Mutations in a minibinder against a pyridoxamine 5'-phosphate oxidase family protein

The target, a pyridoxamine 5'-phosphate oxidase family protein, has the sequence: MNELAKEILDTVEVGALATVNADRTPLVTPLHFARLDDSIIWISEPTARHSVNAFRSGKAEFVVWDDKKRAVFLKTNVAEVSESEKEAAMAAYKKKLPSFMPRCQNPQLYVAPIGKLDEKTTTGNWLHFIA

The starting binder is: SDEDWALKNIYEAKVKILKVDEKDEKEVKELYDFMRSVLRKAPPAFKDLFAKAAKAKDIEEMFDLLSDYQEAMNF

Predicted starting complex, target first:
């Protein structure tokens, strides 16, 4: 995976997830996240608006950027982390975010693939990926 | 804590909203009755939130109001 993308994704703690409401209006949700291999993962509830939205549409976009105006954009989808990968996902989350845990009544791990760098839309340090 | 109580009731309300048949007047009425019950029991710091939720024009607005608060608490 691209070296700059790894640096941004492993350093910046919060990104913004864009999803589409049932009435086709936009919703943006800031999320604490971590990287696991070629995916990003986070903890939310299945009742969260962004969870409901992403599973209904099958599509999401995610952006994270640092204080040097370097950015990673993902056109992606959202799934629940598989049972076999939950331990690794939680370990990655806690390693990156040792002082943060969302206050969920019904916590669930979610995953979105990073995909491949799209050279057509990538400009300099603004990296676009399509899953 | 009062925040834990509030977050629990927000979650419960959101589950009920996602399960409600919005065309079933009895189910919608029961949901609003639940919200008014939550409002009645709410600690002072959360009365405003649950009052707005109980007065929501529809279940979508109710869901959004509850979600806004829950998401702020989780950030």
């Amino acid at each position: 995976m691209n070296e700059l993308a790894k640096e941004i994704l492993d350093t910046v703690e919060v990104g913004a997830l864009a999803t589409v409401n049932a009435d086709r209006t936009p919703l943006v949700t800031p999320l604490h996240f971590a990287r696991l291999d070629d995916s990003i993962i986070w903890i939310s509830e299945p009742t969260a608006r962004h969870s409901v939205n992403a599973f209904r549409s099958g599509k999401a976009e995610f952006v994270v950027w640092d204080d040097k105006k370097r950015a990673v954009f993902l056109k992606t989808n959202v799934a629940e982390v598989s049972e076999s990968e939950k331990e690794a996902a939680m370990a990655a989350y806690k390693k990156k975010l040792p002082s943060f845990m969302p206050r969920c009544q019904n916590p669930q791990l979610y995953v979105a693939p990073i995909g491949k760098l799209d050279e057509k839309t990538t400009t300099g340090n603004w990296l676009h990926f399509i899953a | 804590s009062d925040e834990d109580w509030a977050l629990k009731n927000i979650y419960e309300a959101k589950v009920k909203i996602l399960k409600v048949d919005e065309k079933d007047e009895k189910e919608v009425k029961e949901l609003y009755d639940f919200m008014r019950s939550v409002l009645r029991k709410a600690p002072p710091a959360f009365k405003d939130l649950f009052a707005k939720a109980a007065k929501a024009k529809d279940i979508e607005e109710m869901f959004d109001l509850l979600s806004d608060y829950q998401e702020a608490m989780n950030f």

All structures and outcomes described here are computed predictions, untested by experiment.

The starting binder is the first incumbent, the best design so far, on which each mutant is built and against which it is judged. Consider L7Q/F63V, which replaces a helix 1 leucine lying against target R103 and a helix 4 phenylalanine lying against target R49. Predicted binding worsens greatly. Q7 hydrogen-bonds to the R103 backbone, but V63 hardly reaches R49, which also loses its salt bridges to binder D68 and E71. Valine may be too short to support this arginine, although the two mutations cannot be separated.

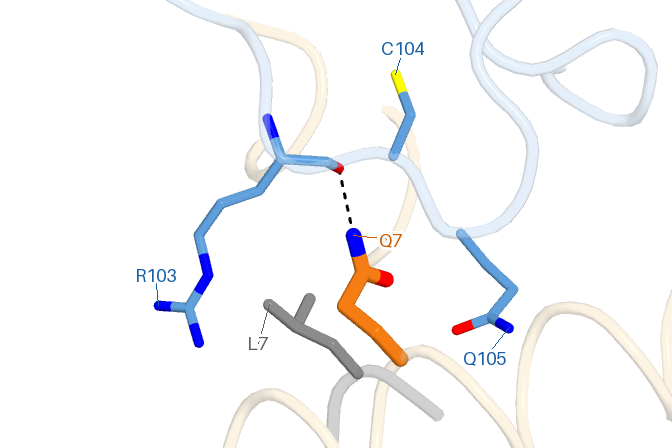
L7Q near target R103, C104 and Q105, with the old side chain gray, the new one orange and target residues blue. Dashes in these pictures mark polar contacts in a single prediction; the description keeps to bonds found in a majority of the models.

S1P/L7I alters the N-terminal serine, which grazes target R103, and the same leucine. When it is applied, contact with the target should weaken. P1 has no lasting partner, I7 only brushes R103, and binder F75 leaves target H32. Isoleucine's branching near the backbone may fit poorly, but proline could share the blame.

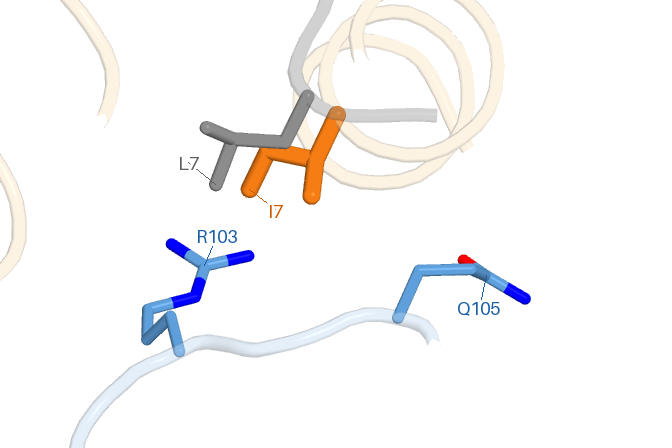
L7I near target R103 and Q105.

L7Y puts an aromatic ring in place of the leucine against target R103. This variant is a weaker predicted binder than the incumbent. Tyrosine still lies against R103, but binder F75 again loses target H32, so the extra bulk may shift how the binder sits.

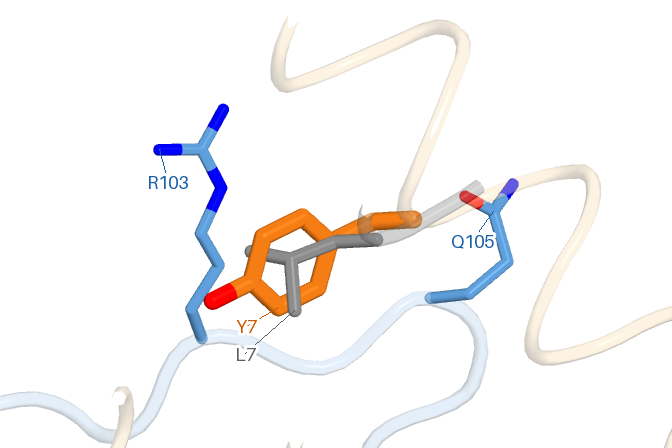
L7Y near target R103 and Q105.

F46M/F63Y changes a helix 3 phenylalanine with no lasting target contact and the one beside target R49. Our model suggests that the pair enhances recognition, and it becomes the incumbent. M46 stays out of the interface, while Y63 keeps the R49 contact and adds a hydrogen bond to the backbone of target T47. The hydroxyl is a plausible source of the gain, but an indirect effect of M46 cannot be excluded.

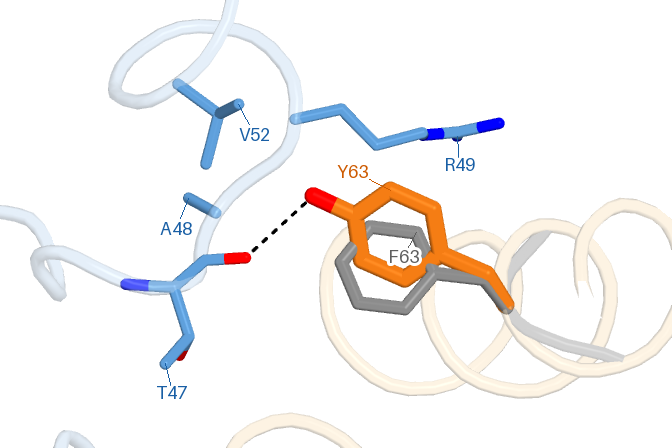
F63Y near target T47, A48, R49 and V52.

Consider Y63M, which removes the tyrosine linking target R49 and T47. Predicted binding worsens. Methionine still touches R49 but cannot make the hydrogen bond, and the arginine trades its salt bridges with binder D68 and E71 for one with E60. A flat ring probably positions R49 better than a flexible chain does.

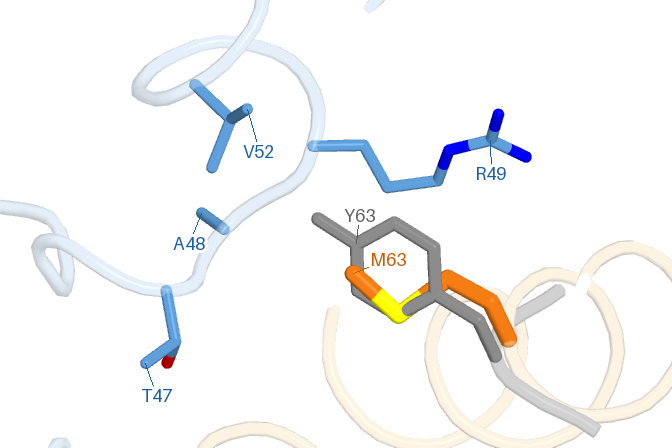
Y63M near target T47, A48, R49 and V52.

E3L replaces a helix 1 glutamate that, in the incumbent, only skims target R103. When it is applied, contact with the target should weaken sharply. L3 rests against R103, while binder E71 loses its salt bridge to target R49. Removing negative charge near R103 may be costly, though the contacts do not explain so large a drop.

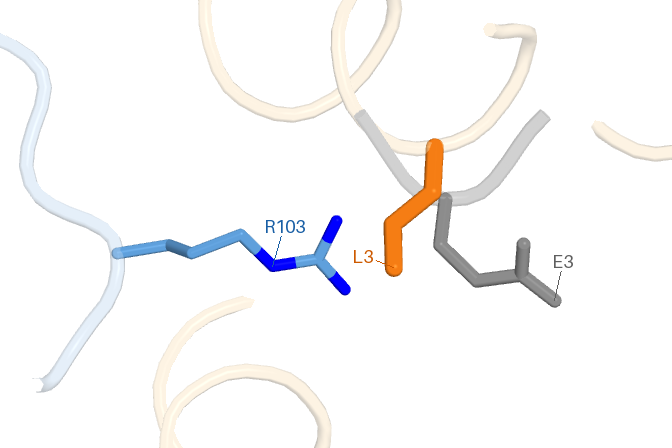
E3L near target R103.

D68G removes a helix 4 aspartate that forms a salt bridge with target R49. In predicted binding, this variant is about level with the incumbent, which is retained. Glycine scarcely meets R49, and the Y63 hydrogen bond to target T47 also disappears. Binder D64 and E71 presumably give the arginine enough negative charge.

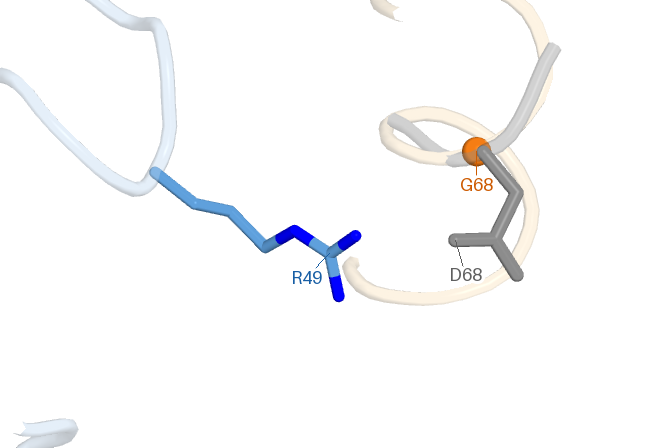
D68G near target R49.

K8S/Y63E replaces a helix 1 lysine lying along target Q105 and the tyrosine that contacts target R49 and T47. Our model suggests that the pair severely hinders recognition. Both new residues are left almost out of contact, and binder N74 loses its packing with target P102 and R103. Despite its complementary charge, E63 forms no salt bridge with R49. This again suggests a need for a ring, although K8S may contribute.

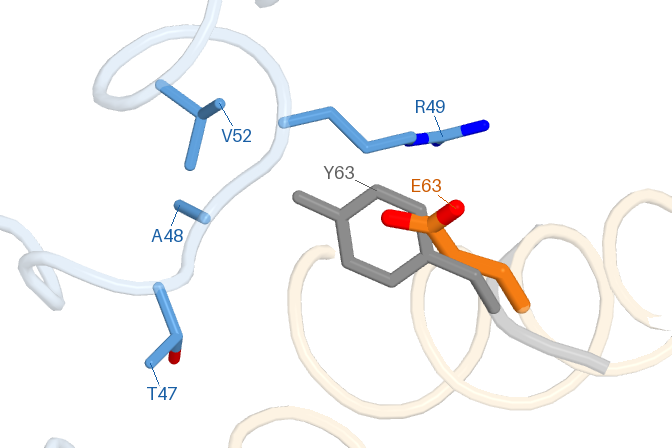
Y63E near target T47, A48, R49 and V52.

Consider D48A, which replaces a helix 3 aspartate with no persistent target contact. It tends to leave predicted binding alone and is not carried forward. Alanine makes no lasting contact either, as expected for a position outside the interface.

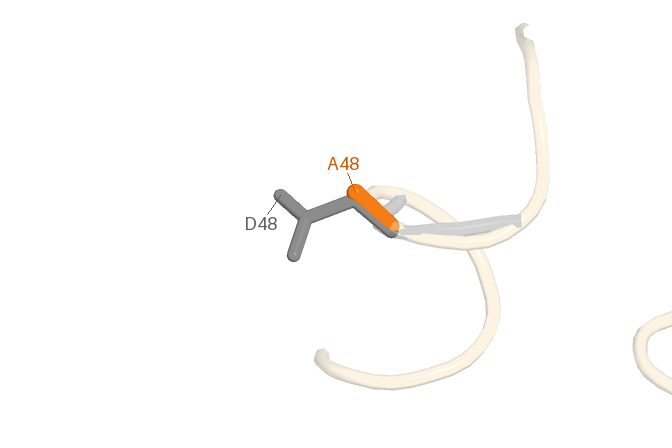
D48A, with no target residue near enough to be drawn.

D4Y/L7N changes two helix 1 partners of target R103, the aspartate that forms a salt bridge with it and the leucine that lies against it. When the pair is applied, contact with the target should weaken. Y4 only grazes target Q105, and N7 hydrogen-bonds to the R103 backbone. Binder E3 takes up a salt bridge with R103, apparently without making up for the lost contacts.

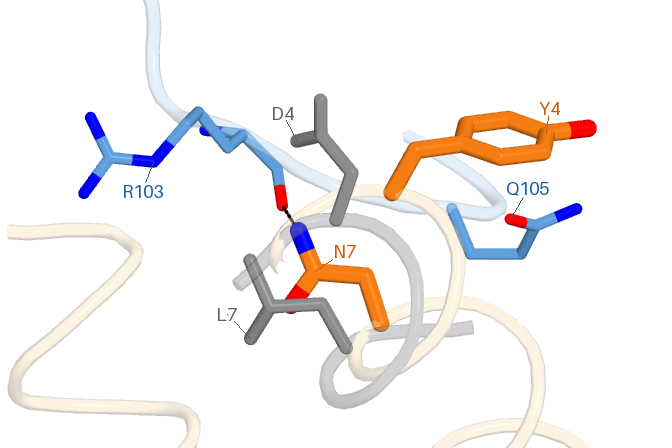
D4Y/L7N near target R103 and Q105.

L18K replaces the helix 1 leucine that covers target T47 and V52. This variant is a weaker predicted binder than the incumbent. Lysine finds no stable partner, and binder Y63 loses its hydrogen bond to T47. The threonine and valine methyl groups probably suit a nonpolar neighbour better than a charged one that prefers water.

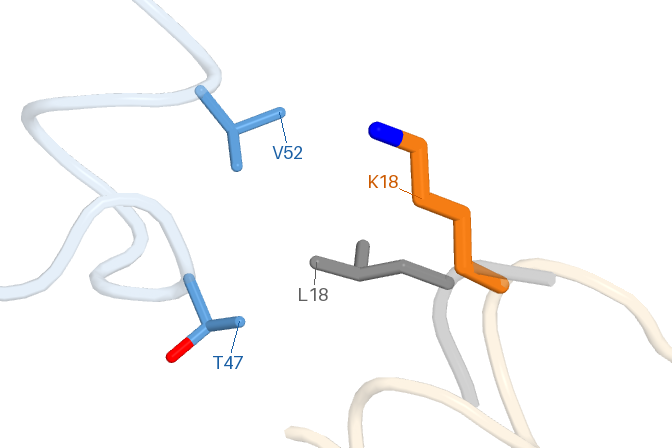
L18K near target T47 and V52.

D4Y alone removes the aspartate paired with target R103 while keeping binder L7. Our model suggests that it hinders recognition. Tyrosine lies against the arginine, but packing seems a poor substitute for charge pairing here. This mutation could therefore account for the decline of D4Y/L7N.

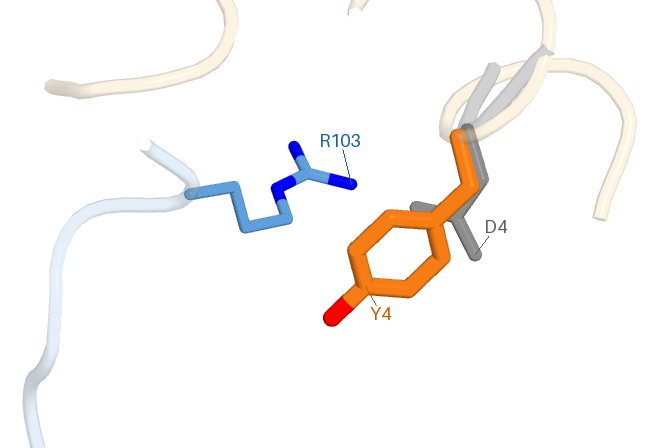
D4Y near target R103.

Consider L7D, which puts an acid in place of the leucine against target R103. It leaves predicted binding about the same, so L7 stays. D7 forms a salt bridge with R103 and touches target Q105. These contacts plausibly offset the lost nonpolar packing, which the uncharged replacements had no salt bridge to make up for.

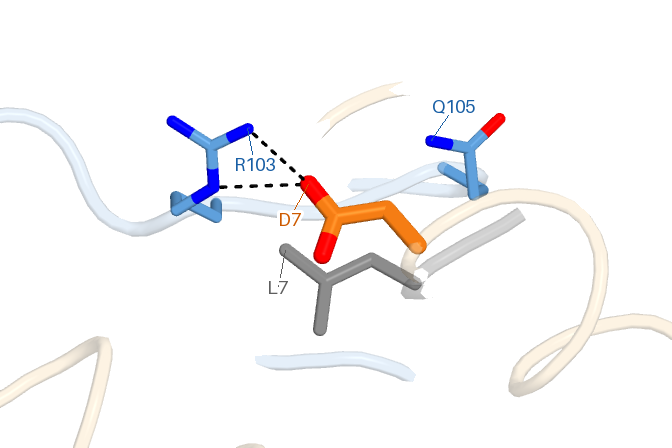
L7D near target R103 and Q105.

N74L replaces an asparagine at the end of helix 4 that touches target P102 and R103 and hydrogen-bonds to the R103 backbone. When it is applied, contact with the target should strengthen, and this mutant becomes the incumbent. Leucine settles against target E45 and C104, while binder L7 gains target Q105 and Y11 gains target P46. Nonpolar packing seems to outweigh the lost hydrogen bonds, including that from Y63 to target T47.

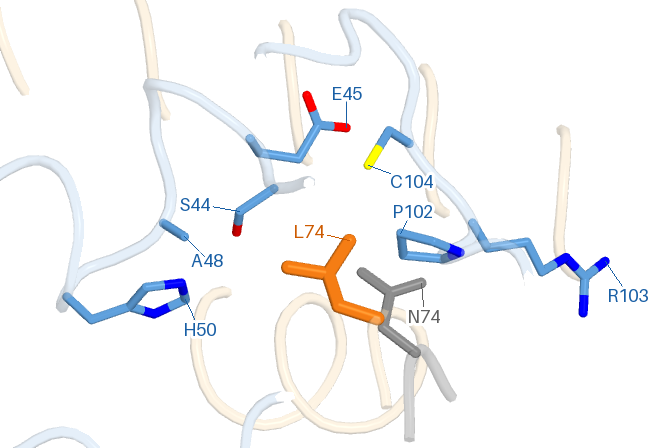
N74L near target E45, P102, R103 and C104.

E3W/L74F puts large rings in place of the glutamate at the edge of target R103 and the leucine against target E45 and C104. This variant is a far weaker predicted binder than the incumbent. W3 hardly meets R103, and F74 leaves the leucine's partners and merely brushes target F100 and P102. Phenylalanine may be too bulky, but E3L has already shown that replacing E3 can be damaging by itself.

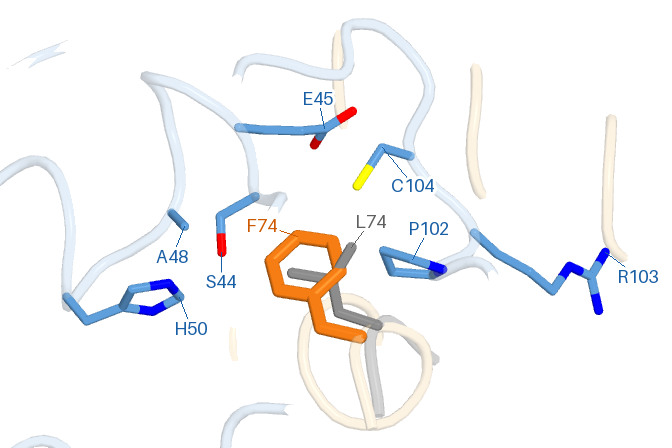
L74F near target E45, P102, R103 and C104.

Q70E changes a helix 4 glutamine that hydrogen-bonds to target T47 in the incumbent. Our model suggests that it enhances recognition, and it is carried forward. E70 lies close to target E45, a like charge that should repel it, so its own contacts do not explain the gain. The benefit may be indirect, since binder Y63 regains its hydrogen bond to the T47 backbone and L74 now reaches target R103.

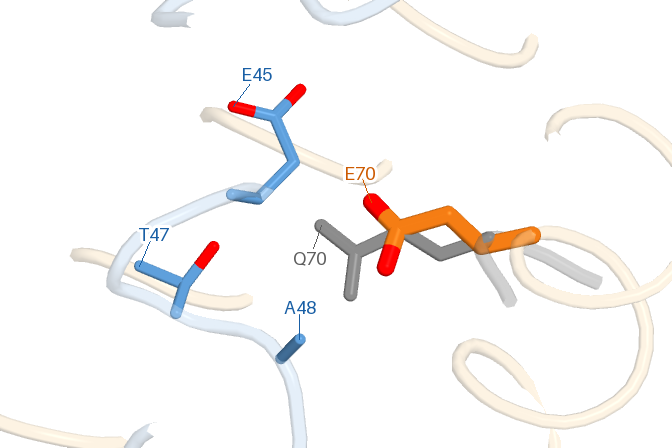
Q70E near target E45, T47 and A48.

The best design overall is thus F46M/F63Y/Q70E/N74L, which has a confidently modelled interface and is predicted to bind far better than the starting binder: SDEDWALKNIYEAKVKILKVDEKDEKEVKELYDFMRSVLRKAPPAMKDLFAKAAKAKDIEEMYDLLSDYEEAMLF

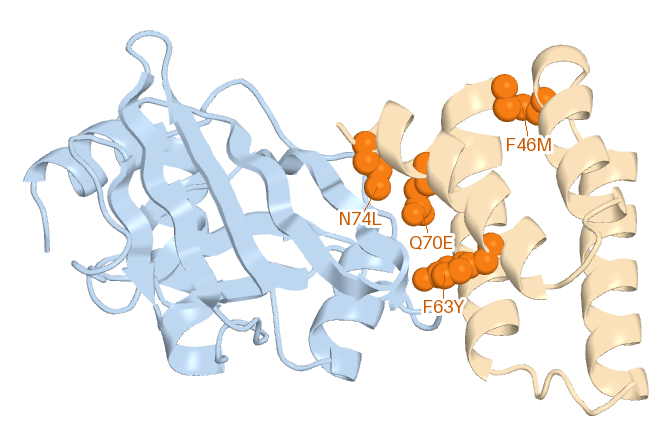
The final complex, with the target pale blue, the binder pale orange and the side chains that differ from the start as orange spheres.

Against this target, the predictions favor a binder whose helices 1 and 4 meet R103 and R49 with both acidic and nonpolar side chains. Near target R103, they favor keeping E3 and D4, with leucine or aspartate at position 7. Near target R49, they favor tyrosine at 63, which can also hydrogen-bond to the T47 backbone, together with the acids D64, D68 and E71, of which D68 appears dispensable. Leucine suits position 18, over target T47 and V52, and position 74, beside target P102, R103 and C104. Glutamate is preferred to glutamine at 70 despite the nearby target E45.

Binder Y11, K14 and F75 also carry the modelled interface, with Y11 against target E45, T47, Q105 and N106, K14 at T47, and F75 over V14, P30 and H32, though none of them is varied here. The predictions argue against hydrophobic replacements for the acids at 3 and 4, tyrosine at 7, lysine at 18 and loss of the ring at 63. Phenylalanine at 74 is also suspect, although it appears only alongside another mutation.